Interviewer: The starting design is a nanobody against fibroblast growth factor 6-like from Otophysi, each chain numbered sequentially.

Target: MREKAAIGESNPARRQLLYCRVGIGFHLQIVMNGSVWGVHEPSEYSLLRVFAVRPGIVGICGVKSERYLCMNQEGIAHGMKNFSNECLFKEHMEENHYNTYSSLSTGFFLALSQQGQLRKGKKVGRHQACTHFLPRKPLSH

Starting binder: DVQLVESGGGLVQPGGSLRLSCAASESIFSNHAMAWYRQGPGEQRELVAVIVNETLIFYADSVKGRFTISRDNAKNMVYLLMSNLRPEDTAVYYCNRPDAEPWGQGTQVTVSS

Modelled complex:
């Protein structure tokens, strides 16, 4: 498990893309109305802030949309304006250095389909490519 | 846009108490988790406590049982009550949304006999 470093001299390491290697490869995005899916080429909505609330437990916020990624009891993820218990994820680094993100409350996994659409988390597991997300640094402005 | 102002630091004896305050320029605190961090001399800034809501609060192991984070959404304030202070708690303390920028100036806490 990779722990987040303490916040040091700067905070740019907390802004990142999350790349899922399924299909042709997709970057997670959270748009203004709260919809969530993957796009192959990163968009302005693909810039995310992944922040720790404690070791191994994170929240995920769309920087542009200002919405938190949350997952309901059915395993459906959506971007929400209010941060709540449903917006907490266990972040686990797998052996291939990709991360899996599972809802703290349900254990269901964030996942994208072969076409970049959101999958229901209760139908997938940590060993499937669809649940593997690689943190990638965005280009600086 | 959002300004965060930390206050309440000072010089205190070991075993003493302080209450830190964090004021924000905007009234939307209730939508976000809020956190206190600290940075000791020559050290990296470290997470001390996070409040998501009144029933979901996290503390670093080094401060559990001694520090209490709280917030008052009506006043747009976040607090850190520090009890049984030790010399190793000496640091500049900052409040913010977790891993957000920019950072305020912080408030100095010095624990020394």
């Amino acid at each position: 498990m990779r722990e987040k470093a303490a916040i040091g001299e700067s905070n740019p390491a907390r802004r990142q893309l999350l790349y899922c290697r399924v299909g042709i490869g997709f970057h997670l995005q959270i748009v203004m109305n709260g919809s969530v899916w993957g796009v192959h080429e990163p968009s302005e909505y693909s810039l995310l802030r992944v922040f720790a609330v404690r070791p191994g437990i994170v929240g995920i916020c769309g920087v542009k949309s200002e919405r938190y990624l949350c997952m309901n009891q059915e395993g459906i993820a959506h971007g929400m304006k209010n941060f709540s218990n449903e917006c907490l994820f266990k972040e686990h680094m797998e052996e291939n250095h990709y991360n899996t993100y599972s809802s703290l409350s349900t254990g269901f996994f964030l996942a994208l389909s072969q076409q970049g659409q959101l999958r229901k988390g209760k139908k997938v597991g940590r060993h499937q490519a669809c649940t593997h997300f690689l943190p990638r640094k965005p280009l600086s402005h | 846009d959002v300004q965060l102002v930390e206050s309440g630091g000072g010089l205190v004896q070991p075993g003493g108490s302080l209450r830190l305050s964090c004021a924000a320029s905007e009234s939307i605190f209730s939508n976000h988790a809020m956190a206190w961090y600290r940075q000791g001399p020559g050290e990296q800034r470290e997470l001390v406590a996070v409040i998501v809501n009144e029933t979901l609060i996290f503390y670093a192991d080094s401060v559990k049982g001694r520090f209490t984070i709280s917030r008052d959404n009506a006043k747009n304030m976040v607090y850190l009550l520090m009890s049984n202070l030790r010399p190793e708690d000496t640091a500049v303390y900052y409040c913010n949304r977790p891993d957000a920028e920019p950072w305020g100036q912080g408030t100095q806490v010095t624990v020394s006999s």

How does it sit?

Designer: Binder A33 and V52 lie against target F83, and P98 and D99 against target F51. Binder L47, V50 and F58 gather around target V53, while L56 and F58 share target L88. These structures and all the binding changes that follow are computed, not measured.

Interviewer: Take N31S and A33P in CDR1. N31 touches target N82 and shares a backbone hydrogen bond with F83, which A33 also meets. What happens to predicted affinity?

Designer: It rises, and this variant becomes the parent. In a shifted pose, S31 keeps the backbone bond and adds a hydrogen bond to N82, while P33 reaches both F51 and F83. Proline may stiffen the loop while covering more aromatic surface, though either substitution could be responsible.

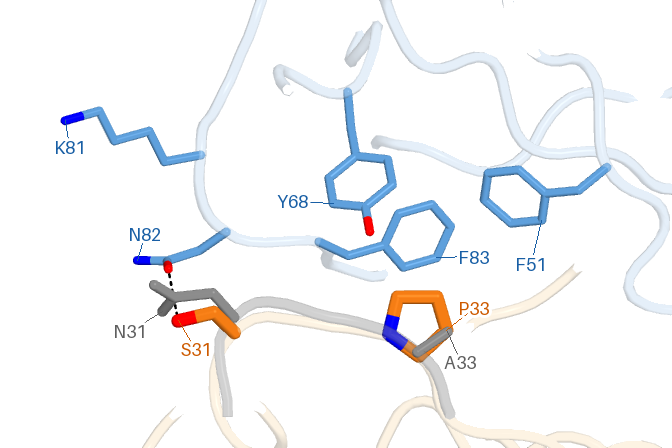
N31S and A33P near target F51, N82 and F83, with old side chains gray, new ones orange and target residues blue. Here and below, any dashes link polar atoms that lie close in one sampled model; only those that persist from model to model count as bonds in the text.

Interviewer: Now L56V and F58S in CDR2, with D99L in CDR3. L56 touches target N85 and L88, F58 covers V53, R54 and L88, and D99 meets R49 and F51. Does the modelled complex tighten or loosen?

Designer: It loosens greatly. S58 bonds to the V53 backbone, but neither smaller CDR2 residue reaches L88, and L99 loses a backbone bond to R49. Uncovering the hydrophobic L88 plausibly contributes.

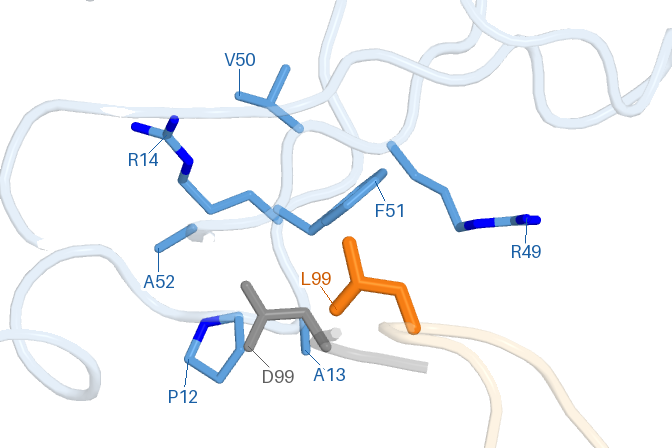
D99L near target R49, F51 and A52.

Interviewer: What is expected of S31K, L56F and F58L? S31 bonds to target N82, and the other two share L88.

Designer: Binding is likely impaired relative to the parent. F56 extends to target L104, but L58 lets go of L88 and K31 loses the N82 bond. The new contact apparently cannot cover those losses.

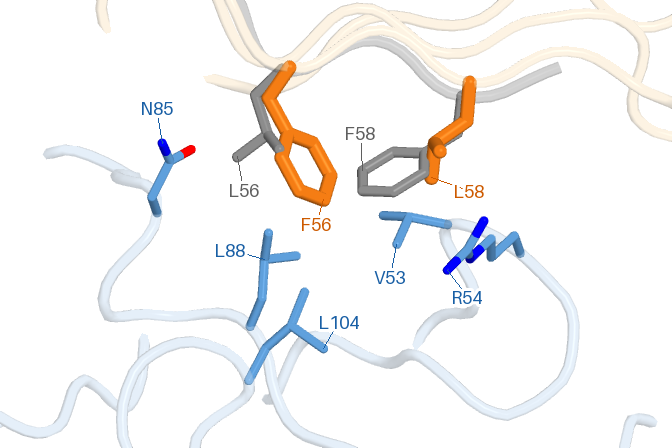
F58L and L56F near target V53, L88 and L104.

Interviewer: Suppose F58L comes with N53D. Binder N53 hydrogen-bonds to target N85, and F58 spans V53, R54 and L88. How does predicted affinity respond?

Designer: It falls sharply, and no reliable pose emerges. F58L still allowed a pose in the previous variant, so suspicion falls on aspartate, which adds charge and cannot donate a side-chain hydrogen bond. That remains an inference.

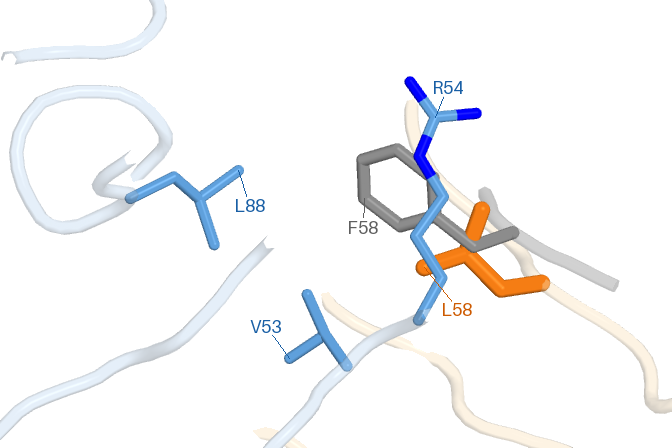
F58L near target V53, R54 and L88.

Interviewer: Consider S31F, F58W and P98V. S31 bonds to target N82, F58 lies across V53, R54 and L88, and P98 rests on F51. Tighter or looser in the model?

Designer: Looser. V98 still meets F51, but F31 cannot make serine's bond. W58 touches R54 and P55 instead of V53 and L88, suggesting that the larger ring fits this hydrophobic patch poorly.

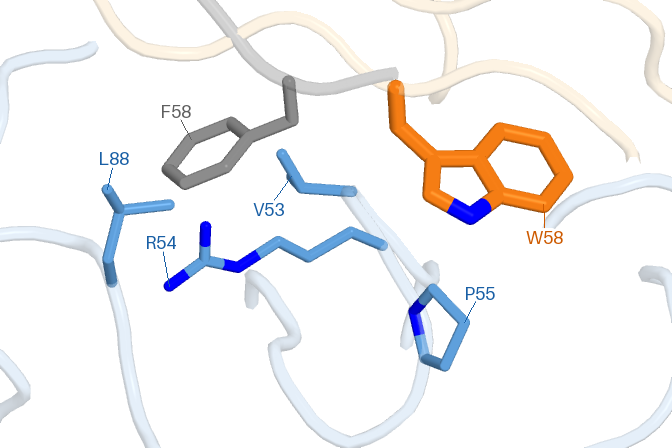
F58W near target V53, R54, P55 and L88.

Interviewer: Binder V52 touches target F83, and L56 touches N85 and L88. What is the expectation for V52S with L56H?

Designer: Binding is likely much weaker than the parent's, with the binder's placement uncertain. Both substitutions put polar groups where hydrocarbon met hydrophobic target residues, a plausible cause.

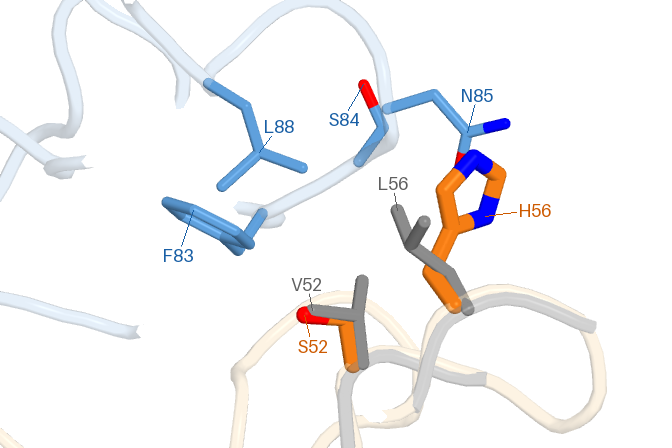
V52S and L56H, laid onto the parent's pose, near target F83, N85 and L88.

Interviewer: How does predicted affinity change with P33Y, V50F and V52N? P33 contacts target F51 and F83, V50 meets V53, and V52 meets F83.

Designer: It drops steeply, and the model settles on no dependable arrangement. Two large rings may crowd the centre of the interface, while asparagine brings polarity next to F83.

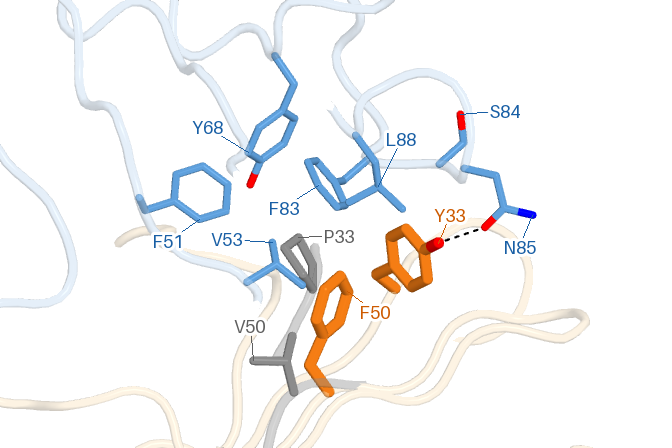
P33Y and V50F near target F51, V53 and F83.

Interviewer: Try S31P, V50N and P98S. S31 bonds to target N82 and the F83 backbone, V50 touches V53, and P98 touches F51. What does the modelled complex do?

Designer: It loosens. N50 and S98 keep their neighbours but offer them polar surfaces, and binder F58 slips off L88. P31 loses both hydrogen bonds, probably because proline has neither a hydroxyl nor a backbone NH.

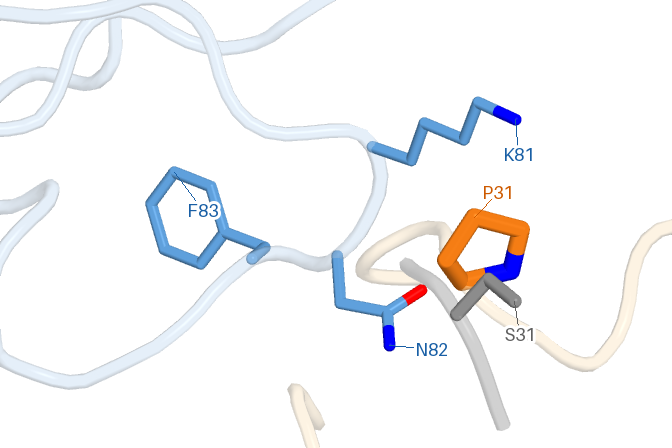
S31P near target K81, N82 and F83.

Interviewer: Binder V52 and P98 sit against target F83 and F51 respectively. What is expected from V52F and P98W?

Designer: Binding is likely far poorer than the parent's, and no convincing pose is found. Aromatic rings can pair well, but there may be too little room for them here.

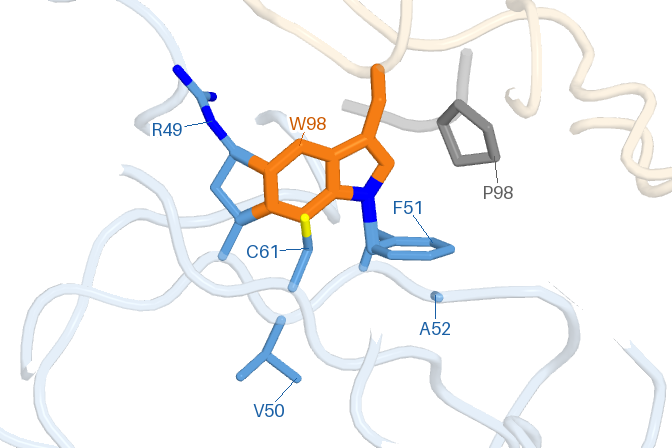
P98W near target R49, F51 and A52.

Interviewer: And predicted affinity with S31F, P33I and V50I? S31 bonds to target N82 and F83, P33 meets F51 and F83, and V50 meets V53.

Designer: It falls a long way. Both isoleucines retain their partners, but the pose shifts and F31 makes neither bond. Binder L47 leaves V53 and L56 leaves L88, so the added bulk may be displacing neighbouring contacts.

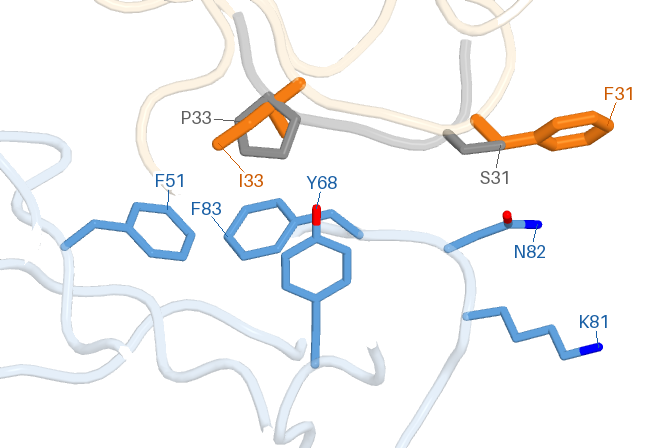
S31F and P33I near target F51, N82 and F83.

Interviewer: Take S31D, R97D and D99M. S31 bonds to target N82, R97 has no consistent target contact, and D99 meets R49 and F51. Does the model tighten or loosen?

Designer: The modelled complex loosens severely, leaving no trustworthy pose. Charge changes at all three positions, which might disturb the loops, but there are no contacts to explain the result.

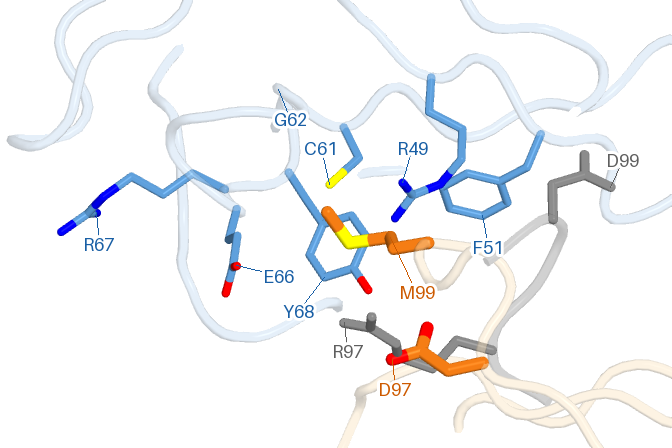
D99M and R97D, laid onto the parent's pose, near target R49, F51 and E66.

Interviewer: What about P33V, V50T and E101W? P33 touches target F51 and F83, V50 touches V53, and E101 has no steady partner.

Designer: Binding is likely comparable, so the parent stays. T50 keeps V53 and bonds to its backbone, and W101 grazes N11 and P12. That may offset V33 losing F51 and binder S31 and H32 losing their hydrogen bonds as the pose shifts.

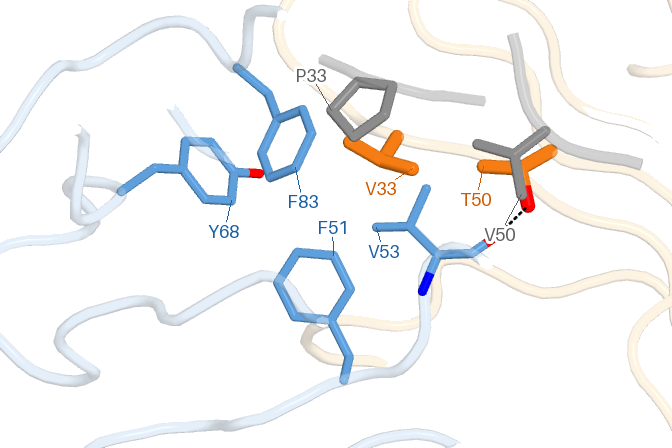
P33V and V50T near target F51, V53 and F83.

Interviewer: Now S30R, H32N and P33A. S30 makes no lasting contact, H32 bonds to target Y68, and P33 covers F51 and F83. Where does predicted affinity go?

Designer: Up, and this becomes the parent. The pose shifts, with R30 brushing N82, N32 bonding to N82 and the F83 backbone, and A33 taking over the backbone bond to F83 from S31. Binder P98 also gains a backbone bond to Y68. The rearranged network may explain the gain, without singling out one substitution.

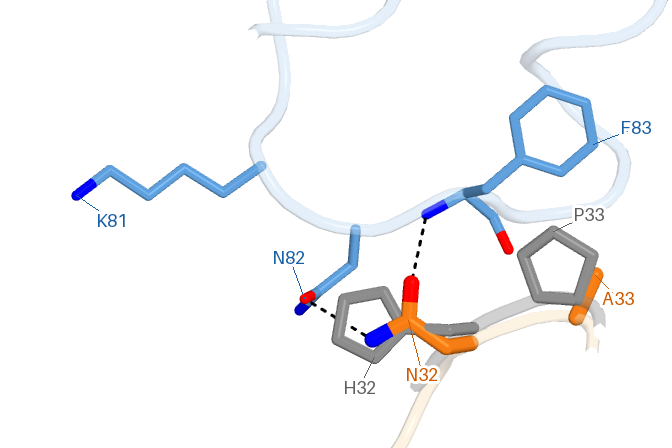
H32N and P33A near target K81, N82 and F83, with the old binder laid onto the new pose.

Interviewer: In this parent, S31 skims target N82 and F83, A33 contacts and bonds to F83, and A100 just reaches Y68. Do S31G, A33P and A100D tighten or loosen the modelled complex?

Designer: They tighten it, and all three carry forward. D100 forms salt bridges with target R15 and R49. As the pose shifts, G31 makes the backbone bond to F83, P33 touches F51, Y68 and F83, and N32 switches its bonding to Y68. Charge pairing and broader aromatic contact are both plausible contributors.

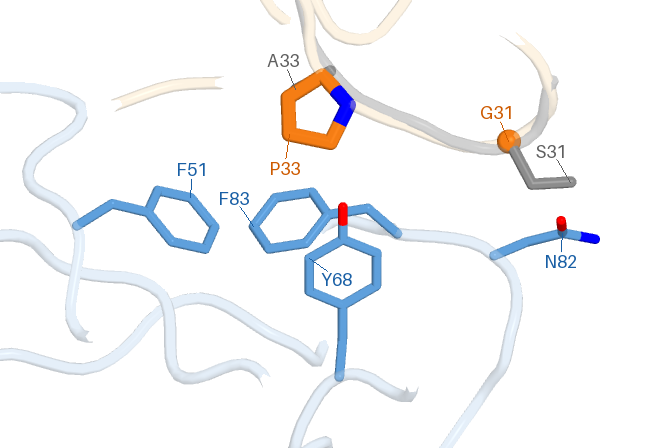
A33P and S31G near target F51, Y68 and F83, with the old binder laid onto the new pose.

Interviewer: What is expected of G31M and L56W? G31 holds that backbone bond to target F83, and L56 touches N85 and L88.

Designer: Binding is likely greatly impaired relative to the parent. W56 contacts V53, F83, S84 and L88 and bonds to N85, but the binder adopts a different pose, with M31 over by target E66. The tryptophan's contacts seem to come at the expense of the overall fit.

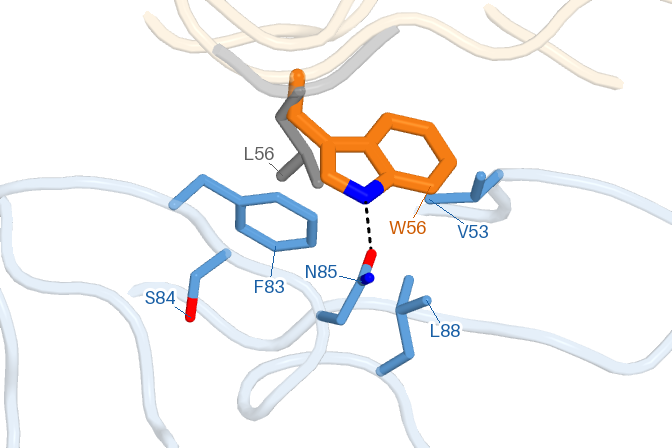
L56W near target V53, F83, N85 and L88, with the old binder laid onto the new pose.

Interviewer: N32 bonds to target Y68, while D99 touches F51 and bonds to the A52 backbone. How do N32L and D99Y affect predicted affinity?

Designer: It falls heavily, with no well-defined pose. Leucine's side chain cannot hydrogen-bond, and tyrosine is much bulkier than aspartate, so two polar anchors may be lost together.

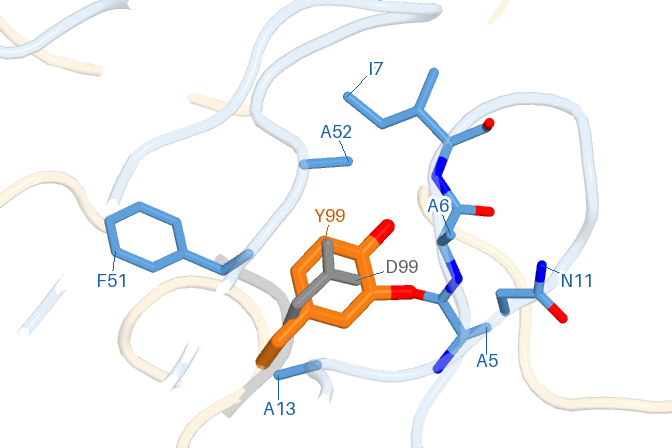
D99Y near target N11, F51 and A52.

Interviewer: Consider L56Y, R97K and D100E. L56 meets target N85 and L88, R97 sits near the like-charged R49, and D100 pairs with R15 and R49. Tighter or looser in the model?

Designer: Neither to any clear degree, so the parent stands. E100 keeps both salt bridges, and K97 remains near R49. Y56 reaches V53, L88 and L104, and binder N53 and T55 bond to N85, but L47 and F58 lose V53. With the charges preserved, these exchanges appear to balance.

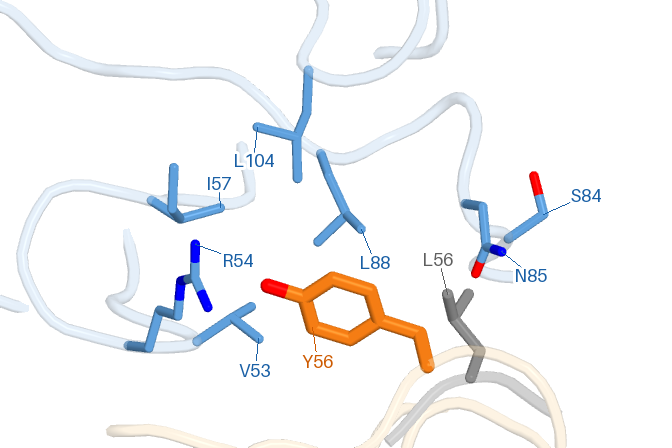
L56Y near target V53, L88 and L104.

Interviewer: Which design comes out best overall?

Designer: The one carrying S30R, N31G, H32N, A33P and A100D relative to the start. It is predicted to bind far better, with a confidently modelled interface.

Its sequence is: DVQLVESGGGLVQPGGSLRLSCAASESIFRGNPMAWYRQGPGEQRELVAVIVNETLIFYADSVKGRFTISRDNAKNMVYLLMSNLRPEDTAVYYCNRPDDEPWGQGTQVTVSS

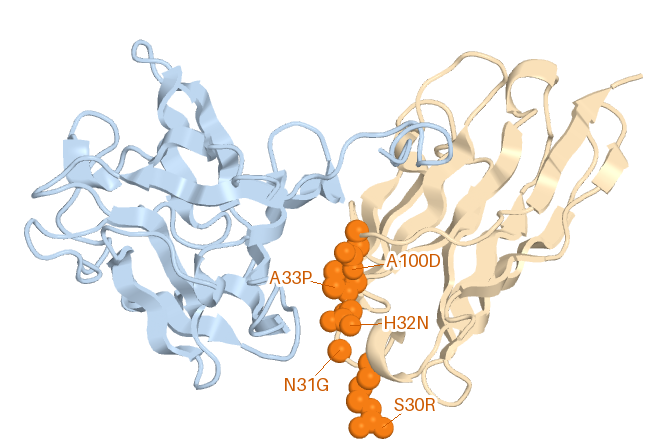
The whole final complex, with the target pale blue, the binder pale orange and side chains that differ from the start as orange spheres.

Interviewer: So what does this target want from a binder?

Designer: The predictions favor compact, nonpolar residues against target F51 and F83, supplied by binder P33, V52 and P98, although alanine also serves at 33. Target V53 and L88 suit the hydrophobic group of binder L47, V50, L56 and F58, with threonine at 50 and tyrosine at 56 tolerated in combination with other changes.

Around that core, they favor a small residue at binder 31 whose backbone can bond to target F83, a hydrogen-bonding residue at 32 for Y68, aspartate at 99 beside A52, and an acid at 100 facing R15 and R49.

They argue against large side chains at binder 31, 33 and 98, and against replacing V52, F58 or D99. Those warnings all come from combined substitutions, so they are firmer as a pattern than for any single position.